Designing a minibinder against a STAS/SEC14 domain-containing protein

A tryptophan in a loop is the most distinctive residue of this site, which also takes in helical surface and a stretch of strand. The target is a STAS/SEC14 domain-containing protein from Azospirillum thermophilum, possibly just one domain of it, and the binder is a 73-residue helical miniprotein.

Target sequence: MGAVSIETPTWGLHVHLEGELSLEERDEMARRVEQACLALAGRGTPWSSLLELDGFQVDRFRPEVVVRLMRLGRDCGHVRMALVMTDWTWACRFADAMIAAGTDDQVRIFVVPEITPDHCTSAMDWVLYGGALPLVSRAA

Starting binder: MEFSEEDEVFYNAVFFQVAIAVKRNNWEQIKELMEEFGIDKEELKEIVDYFMDKEGDKNPHMKKVYEEVKKFL

Backbone model:
């Protein structure tokens, strides 16, 4: 059983997924995200998202749902997504879906060994400021 | 030789953005990304080779993307 947290901070949408979801739970998560996008559209300003996805299995990935939600998000004012994941195969599947949605220019993907608050700092630079990828090791 | 965790996160983010540009057949975007990230072709080659060696056997679907990126180098 998985855990899903969906919040709408002032900058946009924060989704945290941990563990495996049944198809029914994934469909419910998709409905909650859709409702959040509609609410965020009501704010009347562009917004960003942070998605922390851990434990999602490849055989339960449905790219058509991702494409639909990305297109809805764009229609609702979504401008940037930071996608934080722990699995390269999932990351590749999401990248393909973002290209198919035509929203790949909004998305930056971060593959980390473990999702922790410390690993999300670089992702938040993209969410908040839309700048270049974090260059911490290069800037030093 | 190992990358630090911070270097590896930076390098995988660079790789994914370049891979997306390759899938769109947009080599000009790759040049812009390299300027934005502050890397040259040699550094990009090292990044691509690192992930191809490390993840290529684990991610057959990404091996084709790795091969396409190397064509731009």
């Amino acid at each position: 059983m998985g855990a899903v947290s969906i919040e709408t901070p002032t900058w946009g949408l924060h989704v945290h997924l941990e563990g495996e979801l049944s198809l029914e739970e994934r469909d419910e998560m998709a409905r909650r995200v859709e409702q959040a996008c509609l609410a965020l559209a009501g704010r009347g300003t562009p917004w960003s998202s942070l998605l922390e996805l851990d434990g999602f299995q490849v055989d339960r990935f449905r790219p058509e749902v991702v494409v639909r939600l990305m297109r809805l998000g764009r229609d609702c004012g979504h401008v940037r997504m930071a996608l934080v994941m722990t699995d390269w195969t999932w990351a590749c599947r999401f990248a393909d879906a973002m290209i198919a949605a035509g929203t790949d220019d909004q998305v930056r993907i971060f593959v980390v060994p473990e999702i922790t608050p410390d690993h999300c700092t670089s992702a938040m630079d993209w969410v908040l400021y839309g700048g270049a990828l974090p260059l911490v090791s290069r800037a030093a | 030789m190992e990358f630090s965790e911070e270097d590896e996160v930076f390098y995988n983010a660079v790789f994914f953005q370049v891979a997306i540009a390759v899938k769109r057949n947009n080599w000009e975007q790759i040049k812009e990304l390299m300027e934005e990230f502050g890397i040259d072709k040699e550094e990009l080659k090292e990044i691509v080779d690192y992930f191809m060696d490390k993840e290529g056997d684990k991610n057959p679907h990404m091996k084709k993307v790795y091969e396409e990126v190397k064509k731009f180098l």

All structures and changes in binding described here are predictions, and none has been measured. Each variant is made from the best design so far, called the working design, and compared with it. Edited residues always belong to the binder.

Variant 1. Glu36 to Val replaces an acid in helix 2 with a small, branched hydrophobic residue. The starting design has no reliable placement on the target, so Glu36 has no known partner. The variant underperforms in silico and is dropped. It cannot be placed with confidence either, leaving no contacts to explain the result.

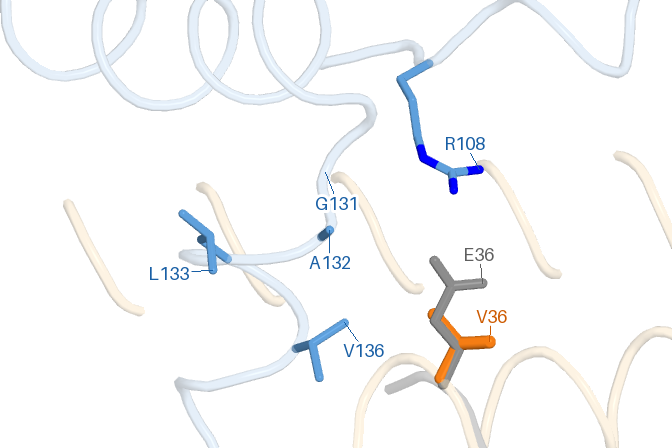
Glu36 to Val near target Arg108, Ala132 and Leu133, with the old side chain in gray, the new one in orange and target residues in blue. The close-ups each come from a single predicted structure, whose polar contacts are dashed; the text follows the consensus of the predictions, so the two can differ.

Variant 2. Asn12 to Ser shortens a polar side chain in helix 1, again with no dependable contacts to start from. The modelled interface improves, and this becomes the working design. The binder now has a defined position, with Ser12 resting against target Trp88 and Val111 and hydrogen bonding to the Val111 backbone. A small hydroxyl side chain probably lets the helix approach the strand closely while satisfying one of its backbone groups.

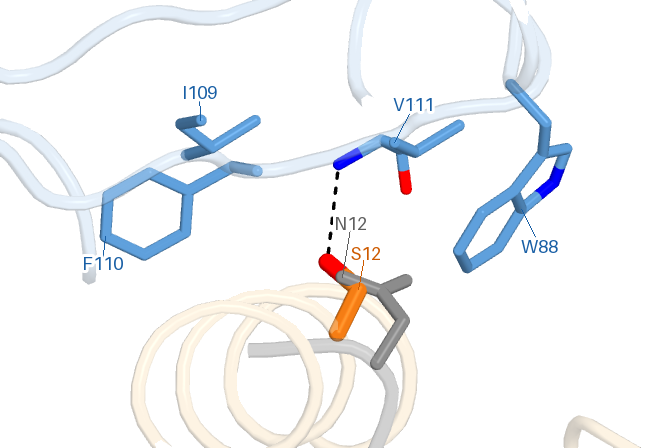
Asn12 to Ser with target Trp88, Ile109, Phe110 and Val111.

Variant 3. Arg24 to Glu reverses a charge in helix 1. The arginine lies against target Ile99 and Asp104 and forms a salt bridge with the latter. The edit is predicted to be strongly deleterious, so Arg24 stays. The variant has no convincing docked position. Glutamate would replace an attraction to Asp104 with a repulsion, and its shorter chain would offer Ile99 less cover.

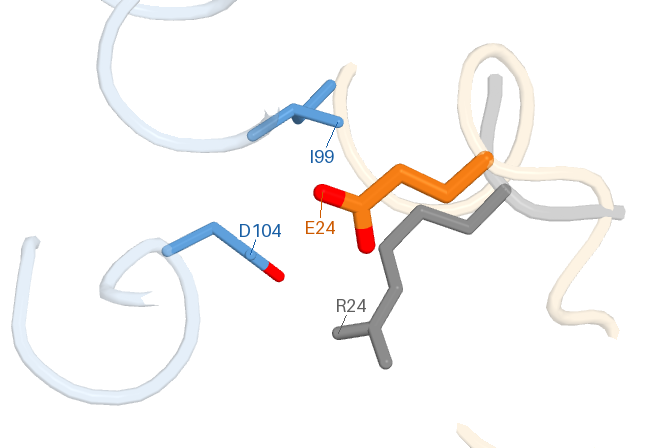
Arg24 to Glu, overlaid on the earlier pose, with target Ile99 and Asp104.

Variant 4. Two edits come together, Val9 to Ile in helix 1 and Met62 to Ile in helix 4. Val9 sits on target Phe110 and Val112, while Met62 touches target Trp88. The pair is predicted to be neutral and is not adopted. Each isoleucine keeps the partners of the residue it replaces, which fits an exchange of one hydrophobic side chain for another.

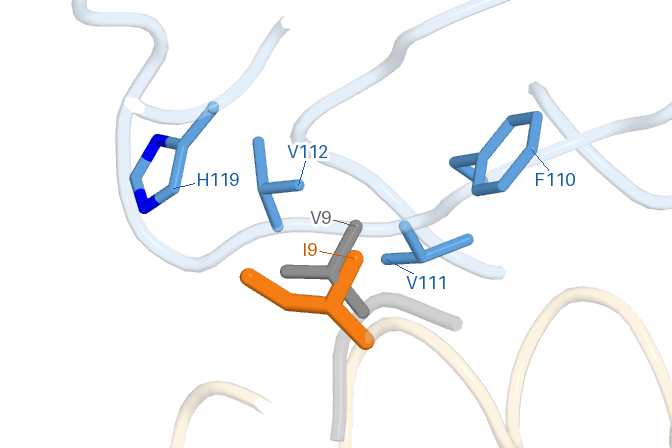
Val9 to Ile with target Phe110, Val111, Val112 and His119.

Variant 5. Glu6 to Gln removes a charge from a helix 1 residue that only grazes target Thr121. The variant scores about level with the working design, which keeps Glu6. The glutamine makes a hydrogen bond to the backbone of target Asp118. At the rim of an interface, such a bond may be worth little more than the bonds to water it replaces.

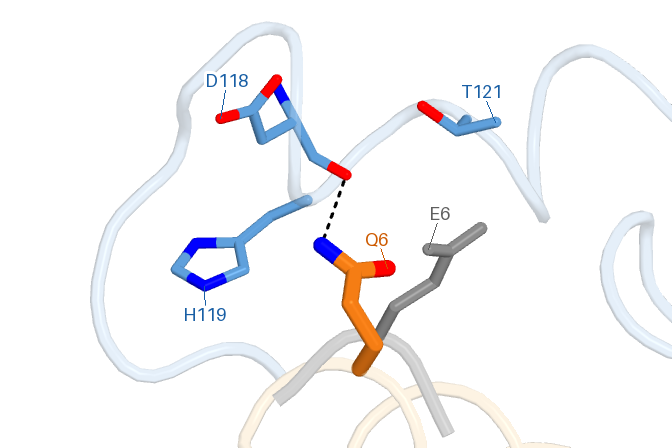
Glu6 to Gln with target Asp118, His119 and Thr121.

Variant 6. Val9 to Ile is now tried alone, adding a carbon to the side chain over target Phe110 and Val112. It is predicted to be harmless, with no gain, and Val9 remains. Isoleucine meets the same two residues. Binder Phe10 and Tyr11 also reach target Leu135, and binder Phe37 reaches target Ala132, but these extra contacts bring no evident benefit. Valine seems to cover this hydrophobic patch well enough.

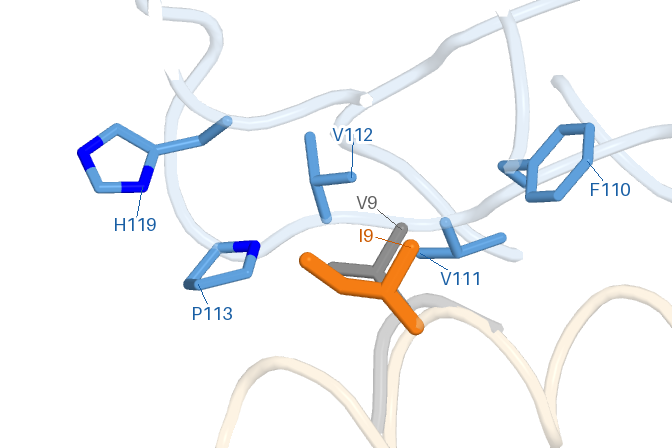
Val9 to Ile with target Phe110, Val112, Pro113 and His119.

Variant 7. Glu32 to Arg reverses a charge in helix 2, where the glutamate has no consistent contact with the target. The modelled interface is essentially unchanged, and the edit is left out. Arginine finds no lasting partner either. Charge presumably matters little when the side chain has nothing on the target to pair with.

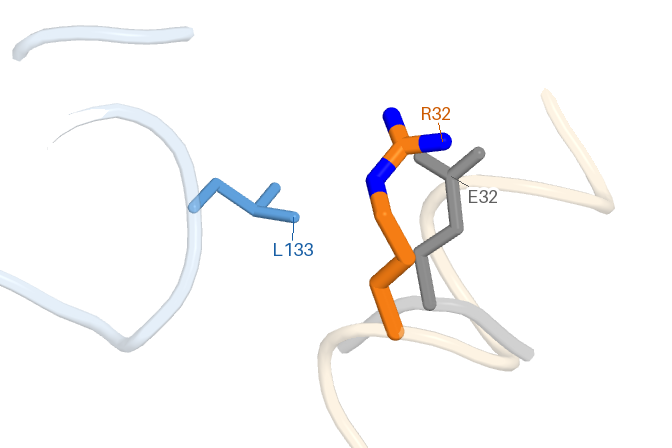
Glu32 to Arg with target Leu133.

Variant 8. Phe15 to Met exchanges a ring for a flexible chain in helix 1, where the phenylalanine lies against target Trp88. This scores below the working design and is discarded. Met15 still touches Trp88, and binder Met62 gains contact with target Cys92, while binder Arg24 loses its packing against target Asp104. A broad, rigid ring probably suits the tryptophan better than a narrow chain does.

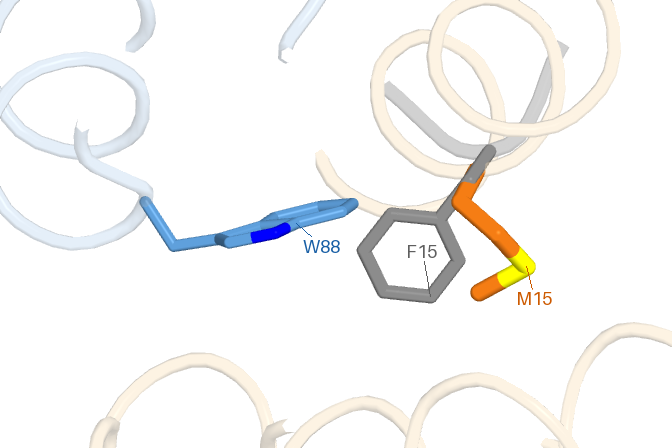
Phe15 to Met with target Trp88.

Variant 9. Phe16 to Asn in helix 1 is combined with Met62 to Ile in helix 4. Phe16 has a wide footprint, covering target Trp88, Ala91, Cys92, Ile109 and Val111, and Met62 touches Trp88. The variant outperforms the working design in silico by a large margin, and both edits are carried forward. Asn16 touches only Trp88 and Ile109 but adds a hydrogen bond to the Ile109 backbone. Ile62 stays on Trp88, and binder Arg24 no longer packs against target Asp104, though their salt bridge survives. A plausible reading is that the strand backbone needs a polar partner, which phenylalanine cannot supply. The Ile62 edit made little difference in variant 4, which points toward Asn16, but this pairing cannot divide the credit.

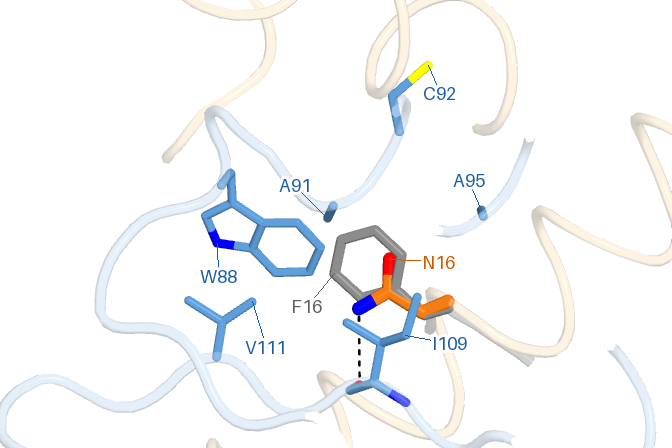
Phe16 to Asn with target Trp88, Ala91, Cys92, Ile109 and Val111.

Variant 10. Asn16 to Asp and Lys23 to Thr both alter helix 1. Asn16 touches target Trp88 and Ile109 and bonds to the Ile109 backbone. Lys23 lies along target Ala95 and Ile99 and forms a salt bridge with Asp96. The modelled interface deteriorates sharply, and neither edit is kept. No trustworthy pose remains. Aspartate lacks the amide's hydrogen bond donor and puts a charge among hydrophobic neighbours, while threonine is short and cannot form the salt bridge. Either edit, or both, could be responsible.

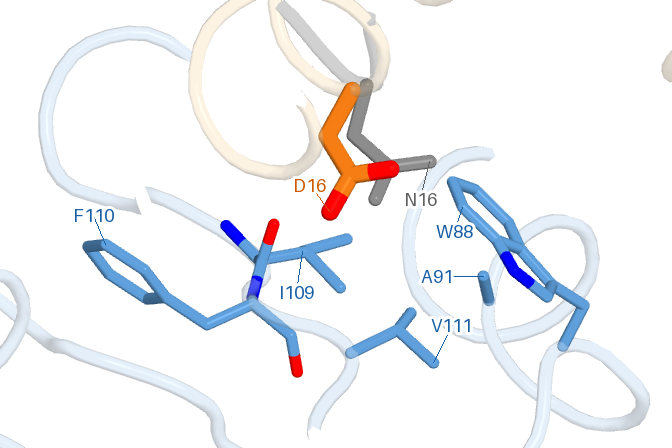
Asn16 to Asp, overlaid on the earlier pose, with target Trp88, Ile109 and Val111.

Variant 11. Asn59 to His puts a ring in the loop before helix 4, where the asparagine makes only glancing contact with target Trp88. The edit is predicted to be beneficial and joins the working design. His59 settles against both Trp88 and Thr89. The larger, flat imidazole likely fills space beside this target loop while staying polar enough for a partly exposed position.

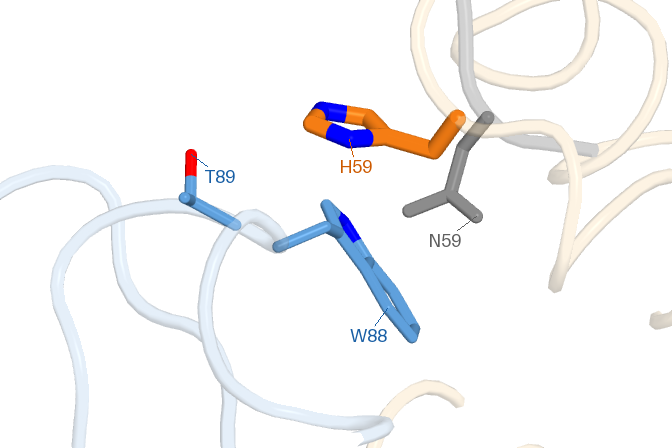
Asn59 to His with target Trp88 and Thr89.

Variant 12. Phe3 to Tyr adds a hydroxyl near the binder's N terminus, on a loop residue with no regular target partner. The predicted effect is neutral, so Phe3 is retained. Tyrosine also makes no persistent contact, which suggests that the hydroxyl has little to act on.

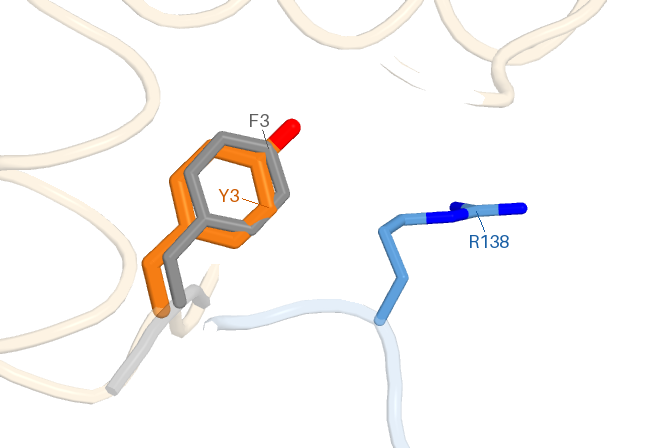
Phe3 to Tyr with target Arg138.

Variant 13. Val9 to Ile is paired with Asn16 to Met. Val9 rests on target Phe110 and Val112, and Asn16 contacts target Trp88 and Ile109, including the backbone hydrogen bond. The variant scores far below the working design and is rejected. Ile9 keeps the same partners, while Met16 spreads over Trp88, Ala91, Cys92 and Ile109 without the hydrogen bond. Binder Glu5 also loses target Pro113, and binder His59 loses target Thr89. Since Ile9 was neutral alone in an earlier background, Met16 is the likelier cause. Like phenylalanine, it touches more residues than asparagine but cannot satisfy the backbone.

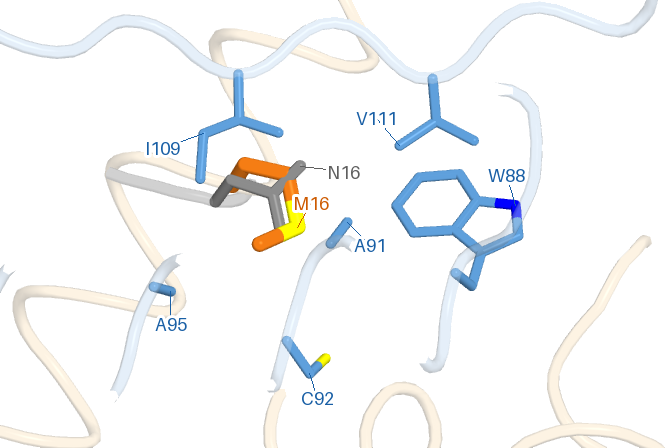
Asn16 to Met with target Trp88, Ala91, Cys92 and Ile109.

Variant 14. Phe15 to Ala cuts the ring that sits against target Trp88 back to a methyl group. This is predicted to be very harmful, and Phe15 stays. Alanine scarcely reaches the tryptophan, and renewed packing of binder Arg24 against target Asp104 does not compensate. Together with the milder loss for methionine, this suggests that the position needs hydrophobic bulk, preferably aromatic.

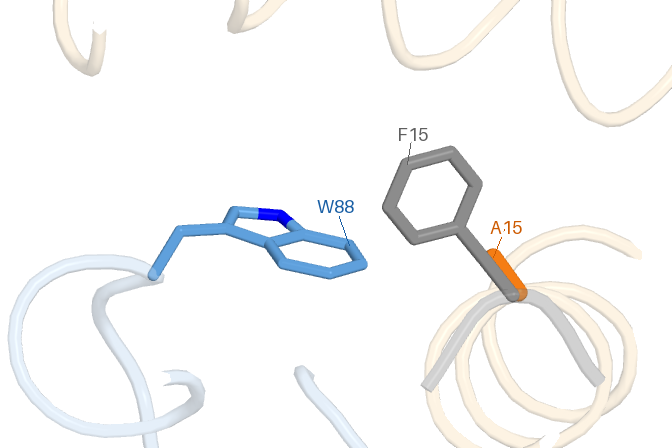
Phe15 to Ala with target Trp88.

Variant 15. Arg24 to Gln in helix 1 and Glu36 to Tyr in helix 2 each remove a charge. Arg24 lies on target Ile99 and pairs with Asp104, while Glu36 forms a salt bridge with target Arg108. The variant underperforms badly in silico and is set aside. Its position on the target becomes uncertain. Neither replacement can form a salt bridge, which is a likely explanation, although the cost of each edit is unknown.

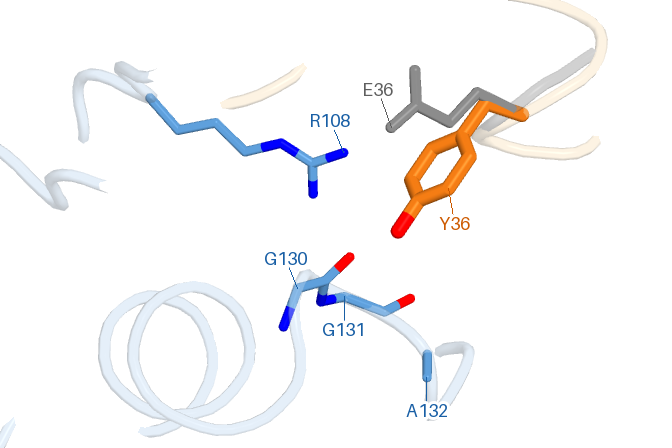
Glu36 to Tyr, overlaid on the earlier pose, with target Arg108, Gly130, Gly131 and Ala132.

Variant 16. Ile20 to Ala shrinks a helix 1 side chain that nestles against target Ala95, Ile99 and Asp104. The modelled interface deteriorates, so the working design keeps Ile20. Alanine reaches only Ile99. Binder Lys23 also loses target Ala95, and binder Glu5 loses target Pro113. Isoleucine probably fills a gap against the target's helical surface and helps its neighbours sit properly.

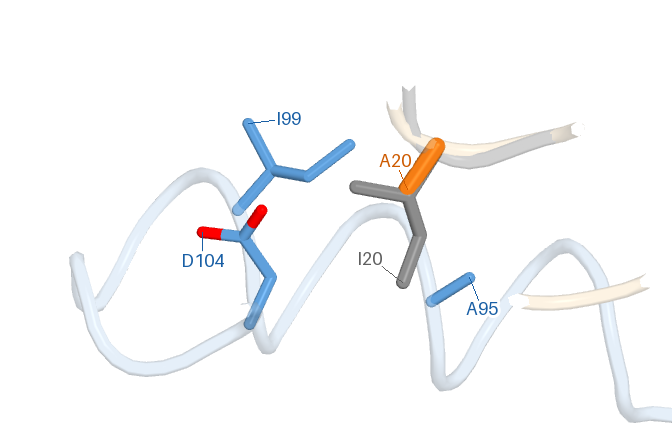
Ile20 to Ala with target Ala95, Ile99 and Asp104.

Variant 17. Ile62 to Met restores the original helix 4 residue where isoleucine contacts target Trp88. The reversal is predicted to be deleterious, and Ile62 is kept. Methionine still touches Trp88, binder His59 gains a hydrogen bond to target Thr89, and binder Glu5 loses target Pro113. These contacts give no clear explanation. Isoleucine does contribute in this background, perhaps through its more rigid shape, but its neutral showing in variant 4 suggests that the benefit depends on the surrounding residues.

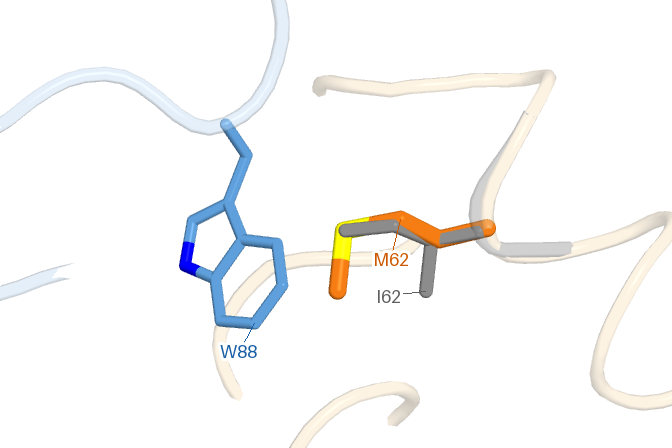
Ile62 to Met with target Trp88.

Variant 18. Asn16 to Gly and Arg24 to Leu change two polar residues in helix 1. Asn16 touches target Trp88 and bonds to the Ile109 backbone, and Arg24 covers target Ile99 and pairs with Asp104. The combination scores far below the working design and is not taken up. The binder can no longer be placed reliably. Glycine has no side chain for the hydrogen bond and tends to destabilize helices, while leucine might suit Ile99 but offers Asp104 no charge. The two effects cannot be separated here.

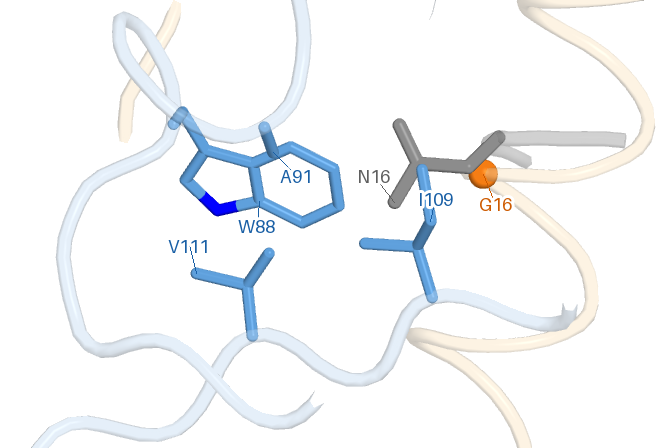
Asn16 to Gly, overlaid on the earlier pose, with target Trp88, Ala91, Ile109 and Val111.

Variant 19. Tyr11 to Phe removes the hydroxyl from a helix 1 residue with no stable hold on the target. The edit is predicted to be harmless but no advance, and Tyr11 remains. Phe11 leans against target Arg138, while binder His59 loses contact with target Thr89. These small changes may cancel, or both may be too peripheral to matter.

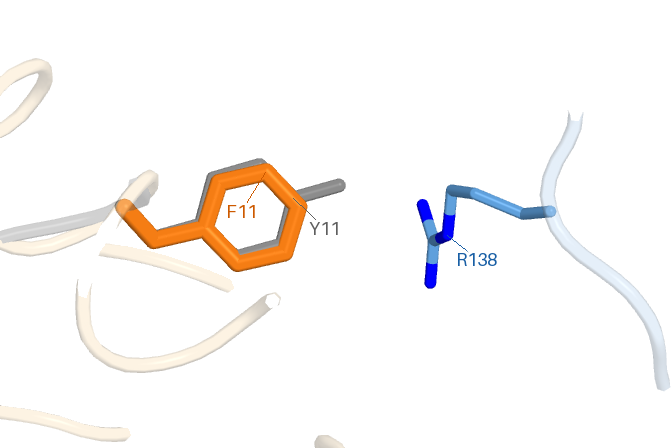
Tyr11 to Phe with target Arg138.

The best design overall is variant 11, which carries Asn12 to Ser, Phe16 to Asn, Asn59 to His and Met62 to Ile. It far outperforms the starting design in silico, and its interface is predicted with confidence.

Final binder: MEFSEEDEVFYSAVFNQVAIAVKRNNWEQIKELMEEFGIDKEELKEIVDYFMDKEGDKHPHIKKVYEEVKKFL

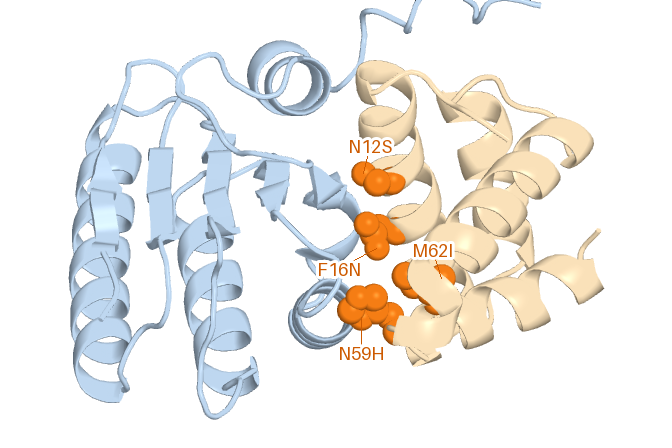
The final complex, with the target in pale blue, the binder in pale orange and the side chains that differ from the start as orange spheres.

The predictions favor a binder that surrounds target Trp88 and lays a helix along the nearby strand. Around the tryptophan, they prefer an aromatic ring at binder position 15, histidine at 59 and, in the final background, isoleucine at 62. Binder Phe51 and Glu55 also touch it, but neither is tested. Along the strand, they favor compact, uncharged polar side chains, with binder Ser12 bonding to the target's Val111 backbone and Asn16 to its Ile109 backbone. Either valine or isoleucine serves at binder position 9, over target Phe110 and Val112.

On the target's helical surface, the models favor hydrophobic bulk at binder position 20 and a long, positive side chain at 24, facing target Asp104. Binder Lys23 and Glu36 pair with target Asp96 and Arg108 and look worth keeping, although those salt bridges are only ever removed alongside other edits.

The changes to avoid, by these predictions, are smaller side chains at binder positions 15 and 20, an acid opposite target Asp104, and probably any trade of the backbone hydrogen bond at position 16 for more hydrophobic contact. The edits tried at peripheral binder positions 3, 6, 11 and 32 make little computed difference, even when they add a contact.